The binder covers a surface where several strands and a helix of the target offer exposed backbone, hydrophobic side chains and scattered charges. The target is a nuclear transport factor 2 family protein from a Solirubrobacterales bacterium, and the binder is a nanobody. All structures and binding effects here are computed, not measured in a laboratory.

Target sequence: MSGTEIVMPEIGNNSPRQAWLRDFNIAFIEGEIDRTLGFVAEDITWELVGEGTIEGREGMRAWLQSMAGKTARKVEFHHFITHGRTAAVNGSYEMESGSKFEFCDIYEFTSAASDSPIVNYTSYVVRIQKEE

Starting nanobody: QVQLVESGGALVQPGGSLRLSCAASGFTSGLLVMRWYRQAPGKEREWVAGMERLFELISYEDSVKGRFTISRDDARNTVYLQMNSLKPEDTAVYYCNVISGREYWGQGTQVTVSS

Folding the sequences together gives this model.
Amino acid sequence: MSGTEIVMPEIGNNSPRQAWLRDFNIAFIEGEIDRTLGFVAEDITWELVGEGTIEGREGMRAWLQSMAGKTARKVEFHHFITHGRTAAVNGSYEMESGSKFEFCDIYEFTSAASDSPIVNYTSYVVRIQKEE
Amino acid sequence: QVQLVESGGALVQPGGSLRLSCAASGFTSGLLVMRWYRQAPGKEREWVAGMERLFELISYEDSVKGRFTISRDDARNTVYLQMNSLKPEDTAVYYCNVISGREYWGQGTQVTVSS
């Protein structure tokens, strides 16, 4: 389906929340809409800082559907940092056009349980390189 | 209380040009996805053009590439569709669609391309 190259850091078996977030991010990148929505709370808020927000699973579904066939050429994940009800994941992505971005996503979950859903999801994205 | 209002639809001869506008008001969040759709009589609604903020992508349906241009005026919170080299098959009601929090639709503006 998706032709995106995904580069993952090593995630140990004793880091269940990090593995959970890996699975979420893979589902998202691969456009698995229903699976992706299974990781988020019904009242999820996603903010792209400086740009706008997506509200609820319905908003997220609409957004994911709009992205069909429009994916990055490569996504590289650098760090997965988890603590209690919060996490941070950073990395980079490059579009087929050559545009390159660095990102840091901040997660808040409904509880500290390692499989509780995402209720707040905040993305900081910085353009590094534009298509020539 | 959010509102999307399309305008600029008209009757035009083949080869002509039109510029459609979609004025967005009442939104408390930015427009993350902005799209134009169209629906010809008796047909299903089809996607025409879109722009989105995460990947900074602008894309077009194949039959309109090179003829249509989507753009945005951030100061006026307005989305545009510049349509050049219009053909009879472009005849349709054109709808603005945005995602900001959730998905919203405008009521549409009629474009008719006919001699």
């Amino acid at each position: 389906m998706s032709g995106t190259e995904i580069v993952m850091p090593e995630i140990g078996n004793n880091s269940p929340r990090q593995a959970w977030l890996r699975d979420f991010n893979i589902a998202f990148i691969e456009g698995e809409i229903d699976r992706t929505l299974g990781f988020v709370a019904e009242d999820i808020t996603w903010e792209l800082v400086g740009e706008g927000t997506i509200e609820g699973r319905e908003g997220m579904r609409a957004w994911l559907q709009s992205m069909a066939g429009k994916t990055a050429r490569k996504v590289e994940f650098h760090h997965f940092i988890t603590h209690g009800r919060t996490a941070a994941v950073n990395g980079s992505y490059e579009m087929e056009s050559g545009s390159k971005f660095e990102f840091c996503d901040i997660y808040e979950f409904t509880s500290a349980a390692s499989d509780s859903p995402i209720v707040n999801y905040t993305s900081y994205v910085v353009r590094i390189q534009k298509e020539e | 209380q959010v509102q999307l209002v399309e305008s600029g639809g008209a009757l035009v001869q083949p080869g002509g040009s039109l510029r459609l506008s979609c004025a967005a008001s009442g939104f408390t969040s930015g427009l993350l996805v902005m799209r134009w759709y169209r629906q010809a009589p008796g047909k299903e609604r089809e996607w025409v053009a879109g722009m989105e903020r995460l990947f900074e992508l602008i894309s077009y349906e194949d039959s309109v590439k090179g003829r249509f241009t989507i753009s945005r005026d951030d100061a006026r919170n307005t989305v545009y569709l510049q349509m050049n080299s219009l053909k009879p098959e472009d005849t349709a009601v054109y709808y603005c669609n945005v995602i900001s929090g959730r998905e919203y639709w405008g009521q549409g503006t009629q474009v008719t391309v006919s001699s």

Numbering runs sequentially along each chain, not by an antibody scheme. Each trial changes the template, the best design so far, and is compared with it.

Q: Will L32V+S59E let the binder engage the target more strongly?

A: Yes, more strongly, by prediction. In CDR1, the smaller Val32 keeps the target's Leu48, Gly52 and Ile54 but releases Glu51 and Thr53. In CDR2, Glu59 settles against the target's Lys70, which Ser59 only grazed. Opposite charges may help, though neither change is tested alone. This becomes the template.

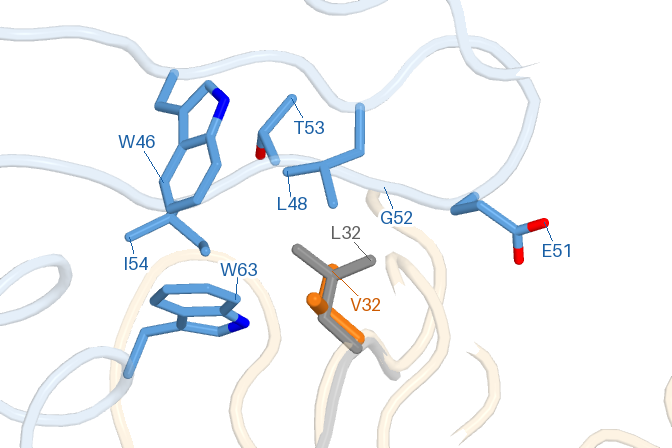
L32V near the target's Leu48, Gly52 and Ile54, with the old side chain gray, the new one orange and target residues blue. In every panel, a dashed line is a polar contact in that particular model; some don't hold up in repeat predictions, and the text doesn't count them.

Q: Is L54I+L57F an upgrade?

A: No, a predicted downgrade. In CDR2, Ile54 keeps the target's Trp46, Leu48 and Trp63 but loses Val125. The larger Phe57 extends from the target's Met95 to Met67, Lys70 and Thr71, so broader contact alone is apparently not enough.

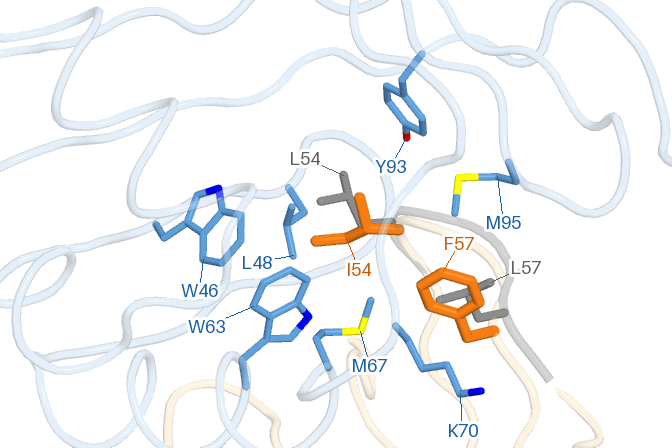
L54I+L57F beside the target's Trp46, Trp63, Met67 and Met95.

Q: What happens to binding in the S29D+E52D+I99T variant?

A: It likely goes down. The binder's Asp29 preserves the hydrogen bonds to the target's Thr53, but the shorter Asp52 stops packing on the target's Trp63 and Met67. In CDR3, Thr99 trades the target's Ala62 and Trp63 for Ile54. Poorer cover of this hydrophobic helix face is a plausible cause.

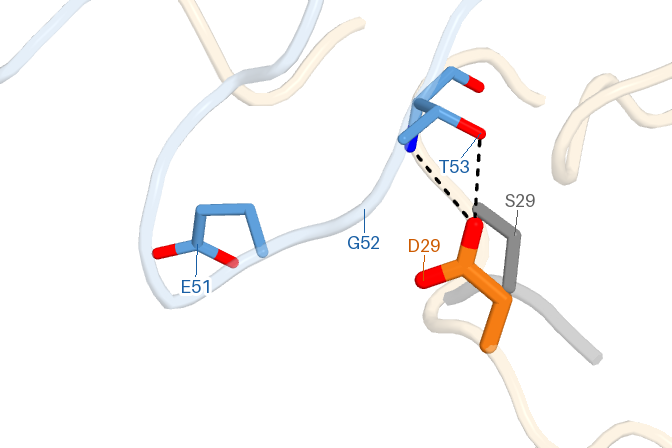
S29D beside the target's Glu51, Gly52 and Thr53.

Q: How does G30L+V33T+F55M alter the interaction between binder and target?

A: The predicted interaction is greatly diminished. The binder's Leu30 gains the target's Glu51, but polar Thr33 and flexible Met55 both give up packing on the target's Trp63, which may prefer valine and an aromatic ring. The binder's Ser29 also loses its bond to the target's Thr53 backbone.

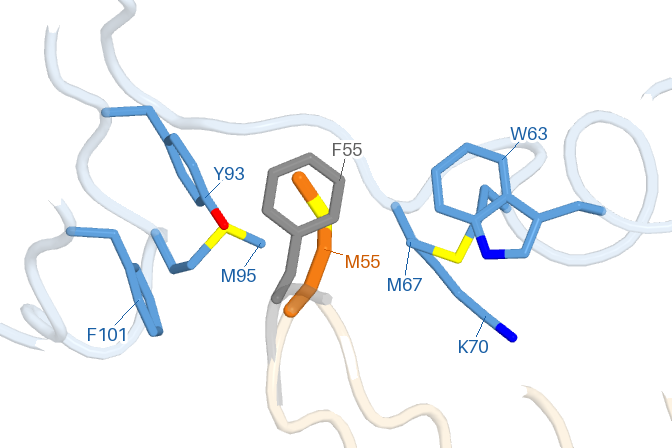
F55M among the target's Trp63, Met67, Tyr93 and Met95.

Q: Will V33W+E52W+G101A let the binder engage the target more strongly?

A: No, far less strongly in the model, which cannot place the binder reliably. The binder's Val33 and Glu52 both sit against the target's Trp63, so two tryptophans may overcrowd that spot. The effect of G101A cannot be separated.

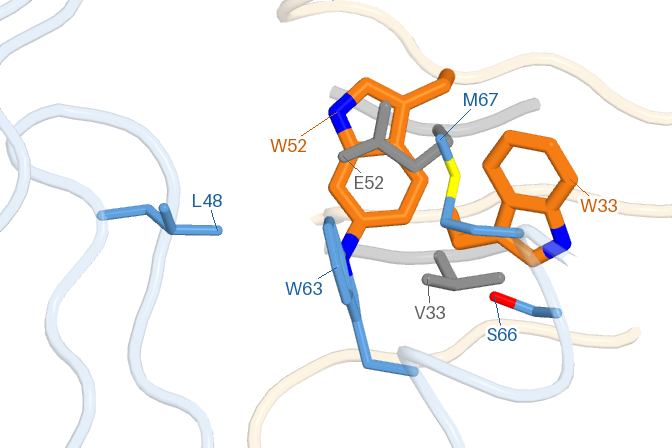
V33W+E52W near the target's Trp63, Ser66 and Met67.

Q: Is L57F+G101A an upgrade?

A: No, a computed downgrade. The binder's Phe57 adds the target's Met67 and Lys70, while Ala101 keeps CDR3's backbone bonds to the target's Thr53 and Glu55 and packs on the latter. The binder's Glu59 gains a salt bridge and Ser29 loses a hydrogen bond. These mostly favorable contacts do not explain the result.

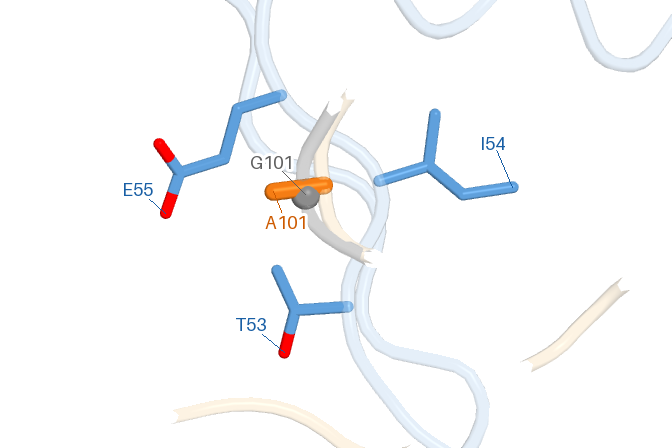
G101A along the target's Thr53, Ile54 and Glu55.

Q: What happens to binding in the V32L+R53K variant?

A: It likely stays put, and the template is retained. The binder's Leu32 regains the target's Glu51 and Thr53 but leaves Leu48. Lys53 keeps arginine's salt bridge to the target's Glu51 without its packing, suggesting that either positive charge can serve.

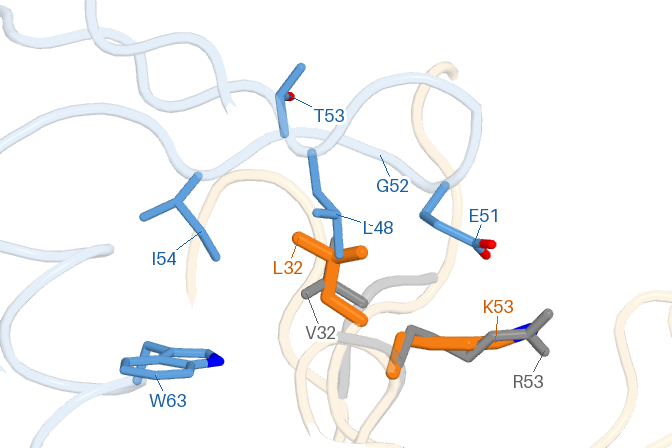
V32L+R53K near the target's Leu48, Glu51 and Thr53.

Q: How does L31D+F55L alter the interaction?

A: The modelled interaction is diminished. The binder's Leu55 holds the target's Met67, Tyr93 and Met95 but, lacking the ring, misses Trp63. The binder's residue 31 only brushes the target's Glu51 in either form, though aspartate there could add repulsion.

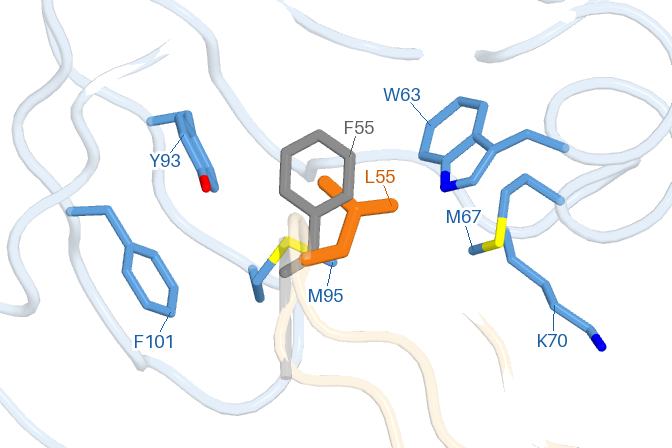
F55L among the target's Trp63, Met67, Tyr93 and Met95.

Q: Will S29M+R53Q let the binder engage the target more strongly?

A: No, it is expected to engage far less strongly. The binder's Met29 lacks serine's hydroxyl and loses the bonds to the target's Thr53, while neutral Gln53 forfeits the salt bridge to the target's Glu51. The binder's Gly30 and Arg72 now bond to that glutamate, apparently without compensating.

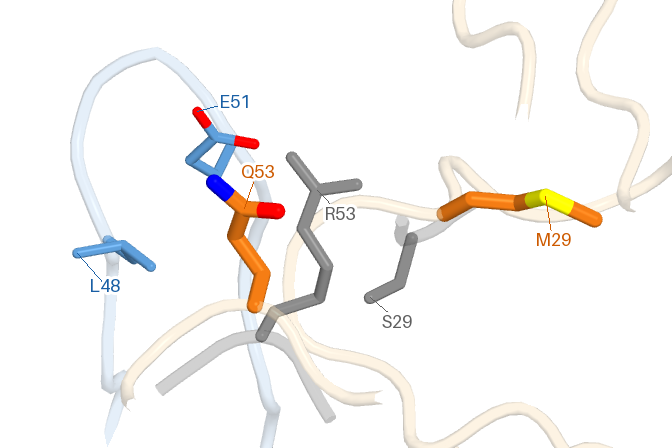
S29M+R53Q near the target's Leu48 and Glu51, with the old binder laid onto the new pose.

Q: Is E56I+L57E+S100Y an upgrade?

A: No, a large predicted downgrade, with no dependable pose. The changes remove the acid paired with the target's Arg127, put a charge beside its hydrophobic Met95 and add bulk near its Thr53. Which matters most is unresolved.

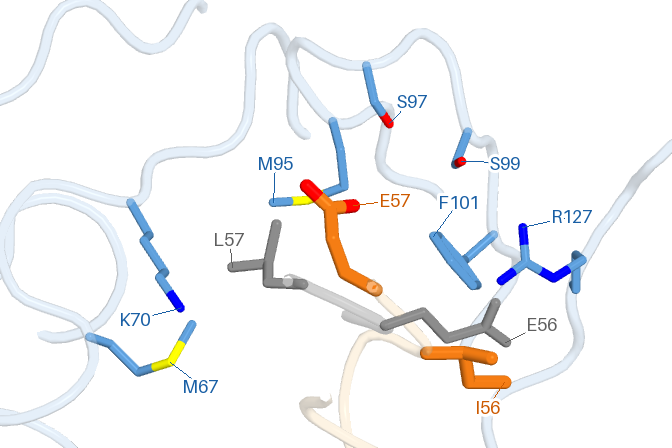
E56I+L57E near the target's Met95, Phe101 and Arg127.

Q: What happens to binding in the L54I+I99Y variant?

A: It likely drops sharply, and the pose becomes uncertain. The binder's Ile99 fits against the target's Ala62 and Trp63, where tyrosine may be too large, although the accompanying L54I prevents a firm verdict.

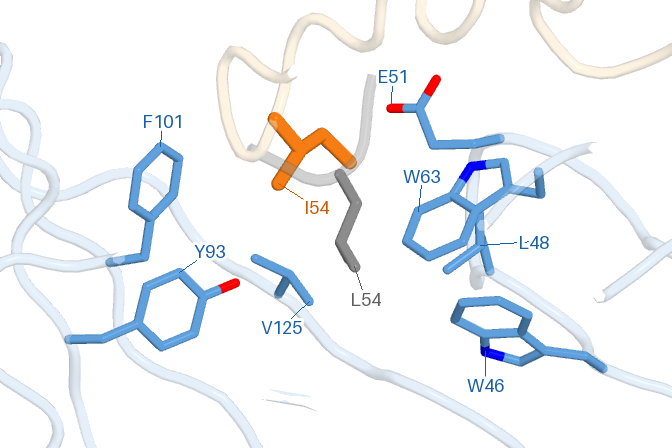
L54I among the target's Trp46, Leu48, Trp63 and Val125.

Q: How does V32L+L54I+G101A alter the interaction?

A: The predicted interaction is enhanced, making this the template. The binder's Ile54 leaves the target's Trp46 and Trp63 to rest on Leu48, Glu51 and Val125. Leu32 adds the target's Glu51, and Ala101 packs on its Glu55. The binder's Phe55 also reaches the target's Phe101. Each change has appeared in other combinations without a gain, so they may depend on one another.

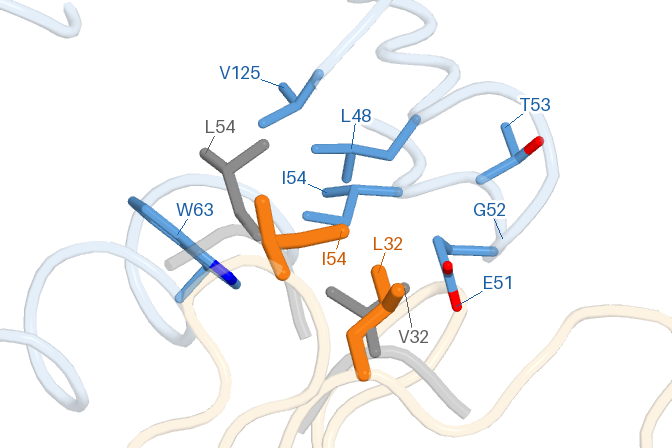
V32L+L54I near the target's Leu48, Glu51 and Val125.

Q: Will R35K+I54L let the binder engage the target more strongly?

A: No, less strongly, by prediction. The binder's Leu54 returns to the target's Trp46 and Trp63, while its neighbor Phe55 loses the target's Trp63 and Phe101. Since the binder's residue 35 hardly meets the target in either form, isoleucine at 54 may suit this template by positioning the adjacent ring.

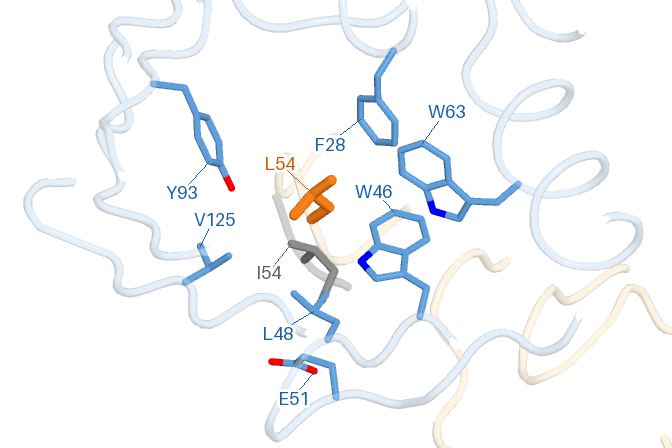
I54L among the target's Trp46, Leu48, Trp63 and Val125.

Q: Is E52D+I99Q an upgrade?

A: No, a steep computed downgrade, without a trustworthy pose. The changes shorten the side chain resting on the target's Met67 and put a polar amide at its Ala62 and Trp63. As with E52D and I99T earlier, hydrophobic packing on the helix probably suffers.

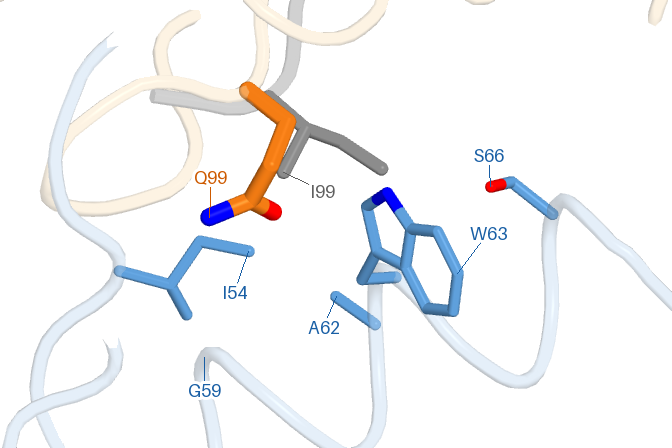
I99Q beside the target's Ala62, Trp63 and Ser66.

Q: What happens to binding in the R53P+S100R variant?

A: It likely falls a long way, and no convincing complex emerges. Proline removes the charge paired with the target's Glu51 and constrains CDR2. Arginine may crowd CDR3's approach to the target's Thr53 and Ile54.

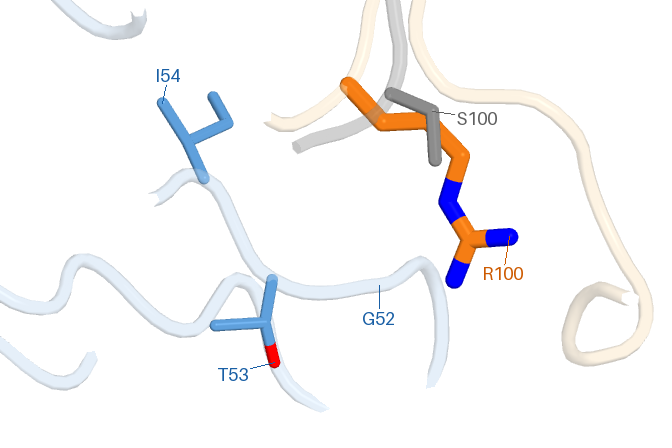
S100R near the target's Gly52, Thr53 and Ile54.

Q: How does F55L+A101L alter the interaction?

A: The modelled interaction is severely diminished, leaving the binder's position unclear. Leucine replaces the ring nestled among the target's aromatics and methionines. At binder position 101, it may be too bulky for close backbone pairing with the target's Glu55.

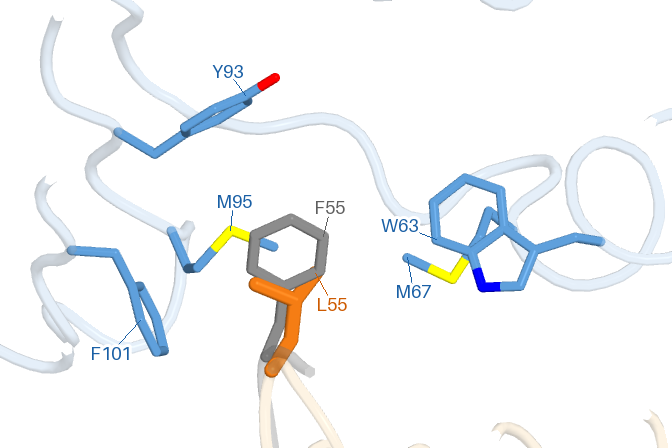
F55L near the target's Trp63, Tyr93 and Phe101, with the variant laid onto the earlier design's pose.

Q: Will E56G+L57F let the binder engage the target more strongly?

A: Yes, more strongly in the model, and this becomes the template. The binder's Gly56 surrenders the salt bridge to the target's Arg127, which instead bonds to the backbone of the binder's Phe55. Phe57 adds the target's Met67 to Lys70 and Met95. L57F appeared in two weaker variants, so glycine's flexibility or the revised template may be what accommodates it.

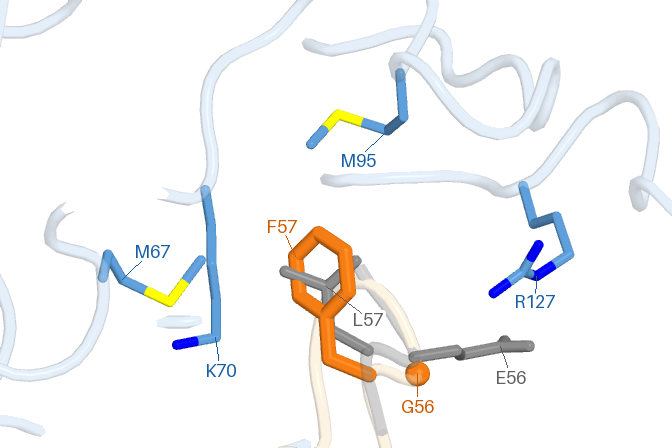
E56G+L57F beside the target's Met67, Lys70, Met95 and Arg127.

Q: Is G30Q+V33F an upgrade?

A: No, a major predicted downgrade. The binder's Gln30 bonds through its backbone to the target's Glu51, and Phe33 spreads from the target's Ser66 to Met67 and Lys70. However, the binder's Phe55 loses the target's Trp63, and Ala101 loses a backbone bond to its Thr53. The added bulk may displace established contacts.

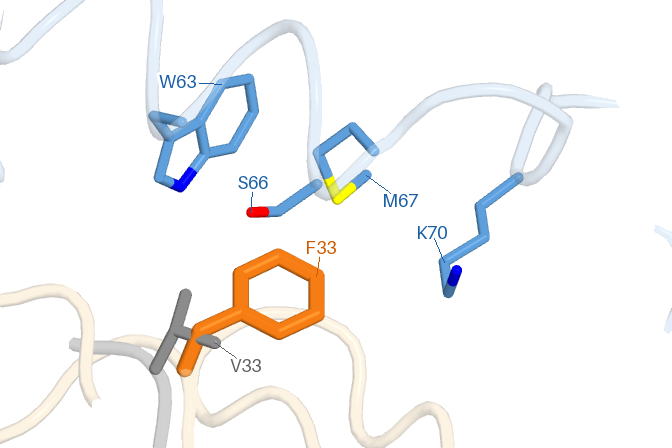
V33F against the target's Trp63, Ser66, Met67 and Lys70.

The best design overall is the E56G+L57F template. It carries L54I+E56G+L57F+S59E+G101A relative to the start, with Leu32 restored, and is predicted to bind far better, with a confidently modelled interface.

Final nanobody: QVQLVESGGALVQPGGSLRLSCAASGFTSGLLVMRWYRQAPGKEREWVAGMERIFGFIEYEDSVKGRFTISRDDARNTVYLQMNSLKPEDTAVYYCNVISAREYWGQGTQVTVSS

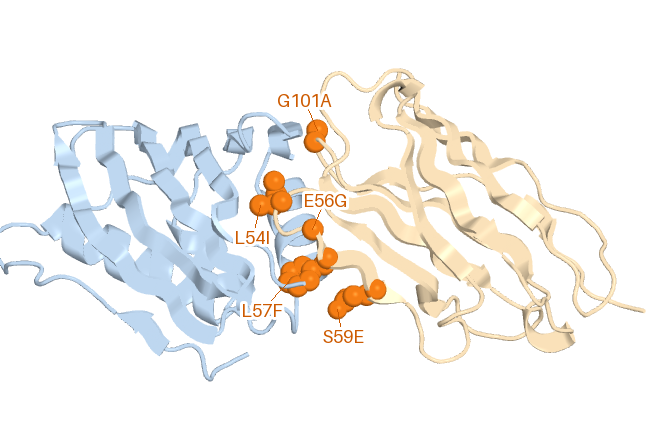
The final complex, with the target pale blue, the binder pale orange and side chains that differ from the start as orange spheres.

The predictions favor hydrophobic cover: binder Phe55 against the target's Trp63, Met67, Tyr93 and Phe101, and Ile99 against its Ala62 and Trp63. Leucine or valine at binder position 32 suits the target's Leu48 and Ile54. The binder's Ile54, Gly56 and Phe57 are favored only in the right company.

Around this core, the predictions favor a small hydrogen-bonding residue at binder position 29 and a small one at 101 for the target's Thr53 to Glu55 strand. They also favor a positive charge at 53 for the target's Glu51, and glutamates at 52 and 59 for its Met67 and Lys70 respectively.

Although changes always come in groups, the predictions argue against bulk at binder positions 30, 33 and 100, polar or aromatic replacements at 99, and losing the ring at 55 or the charge at 53.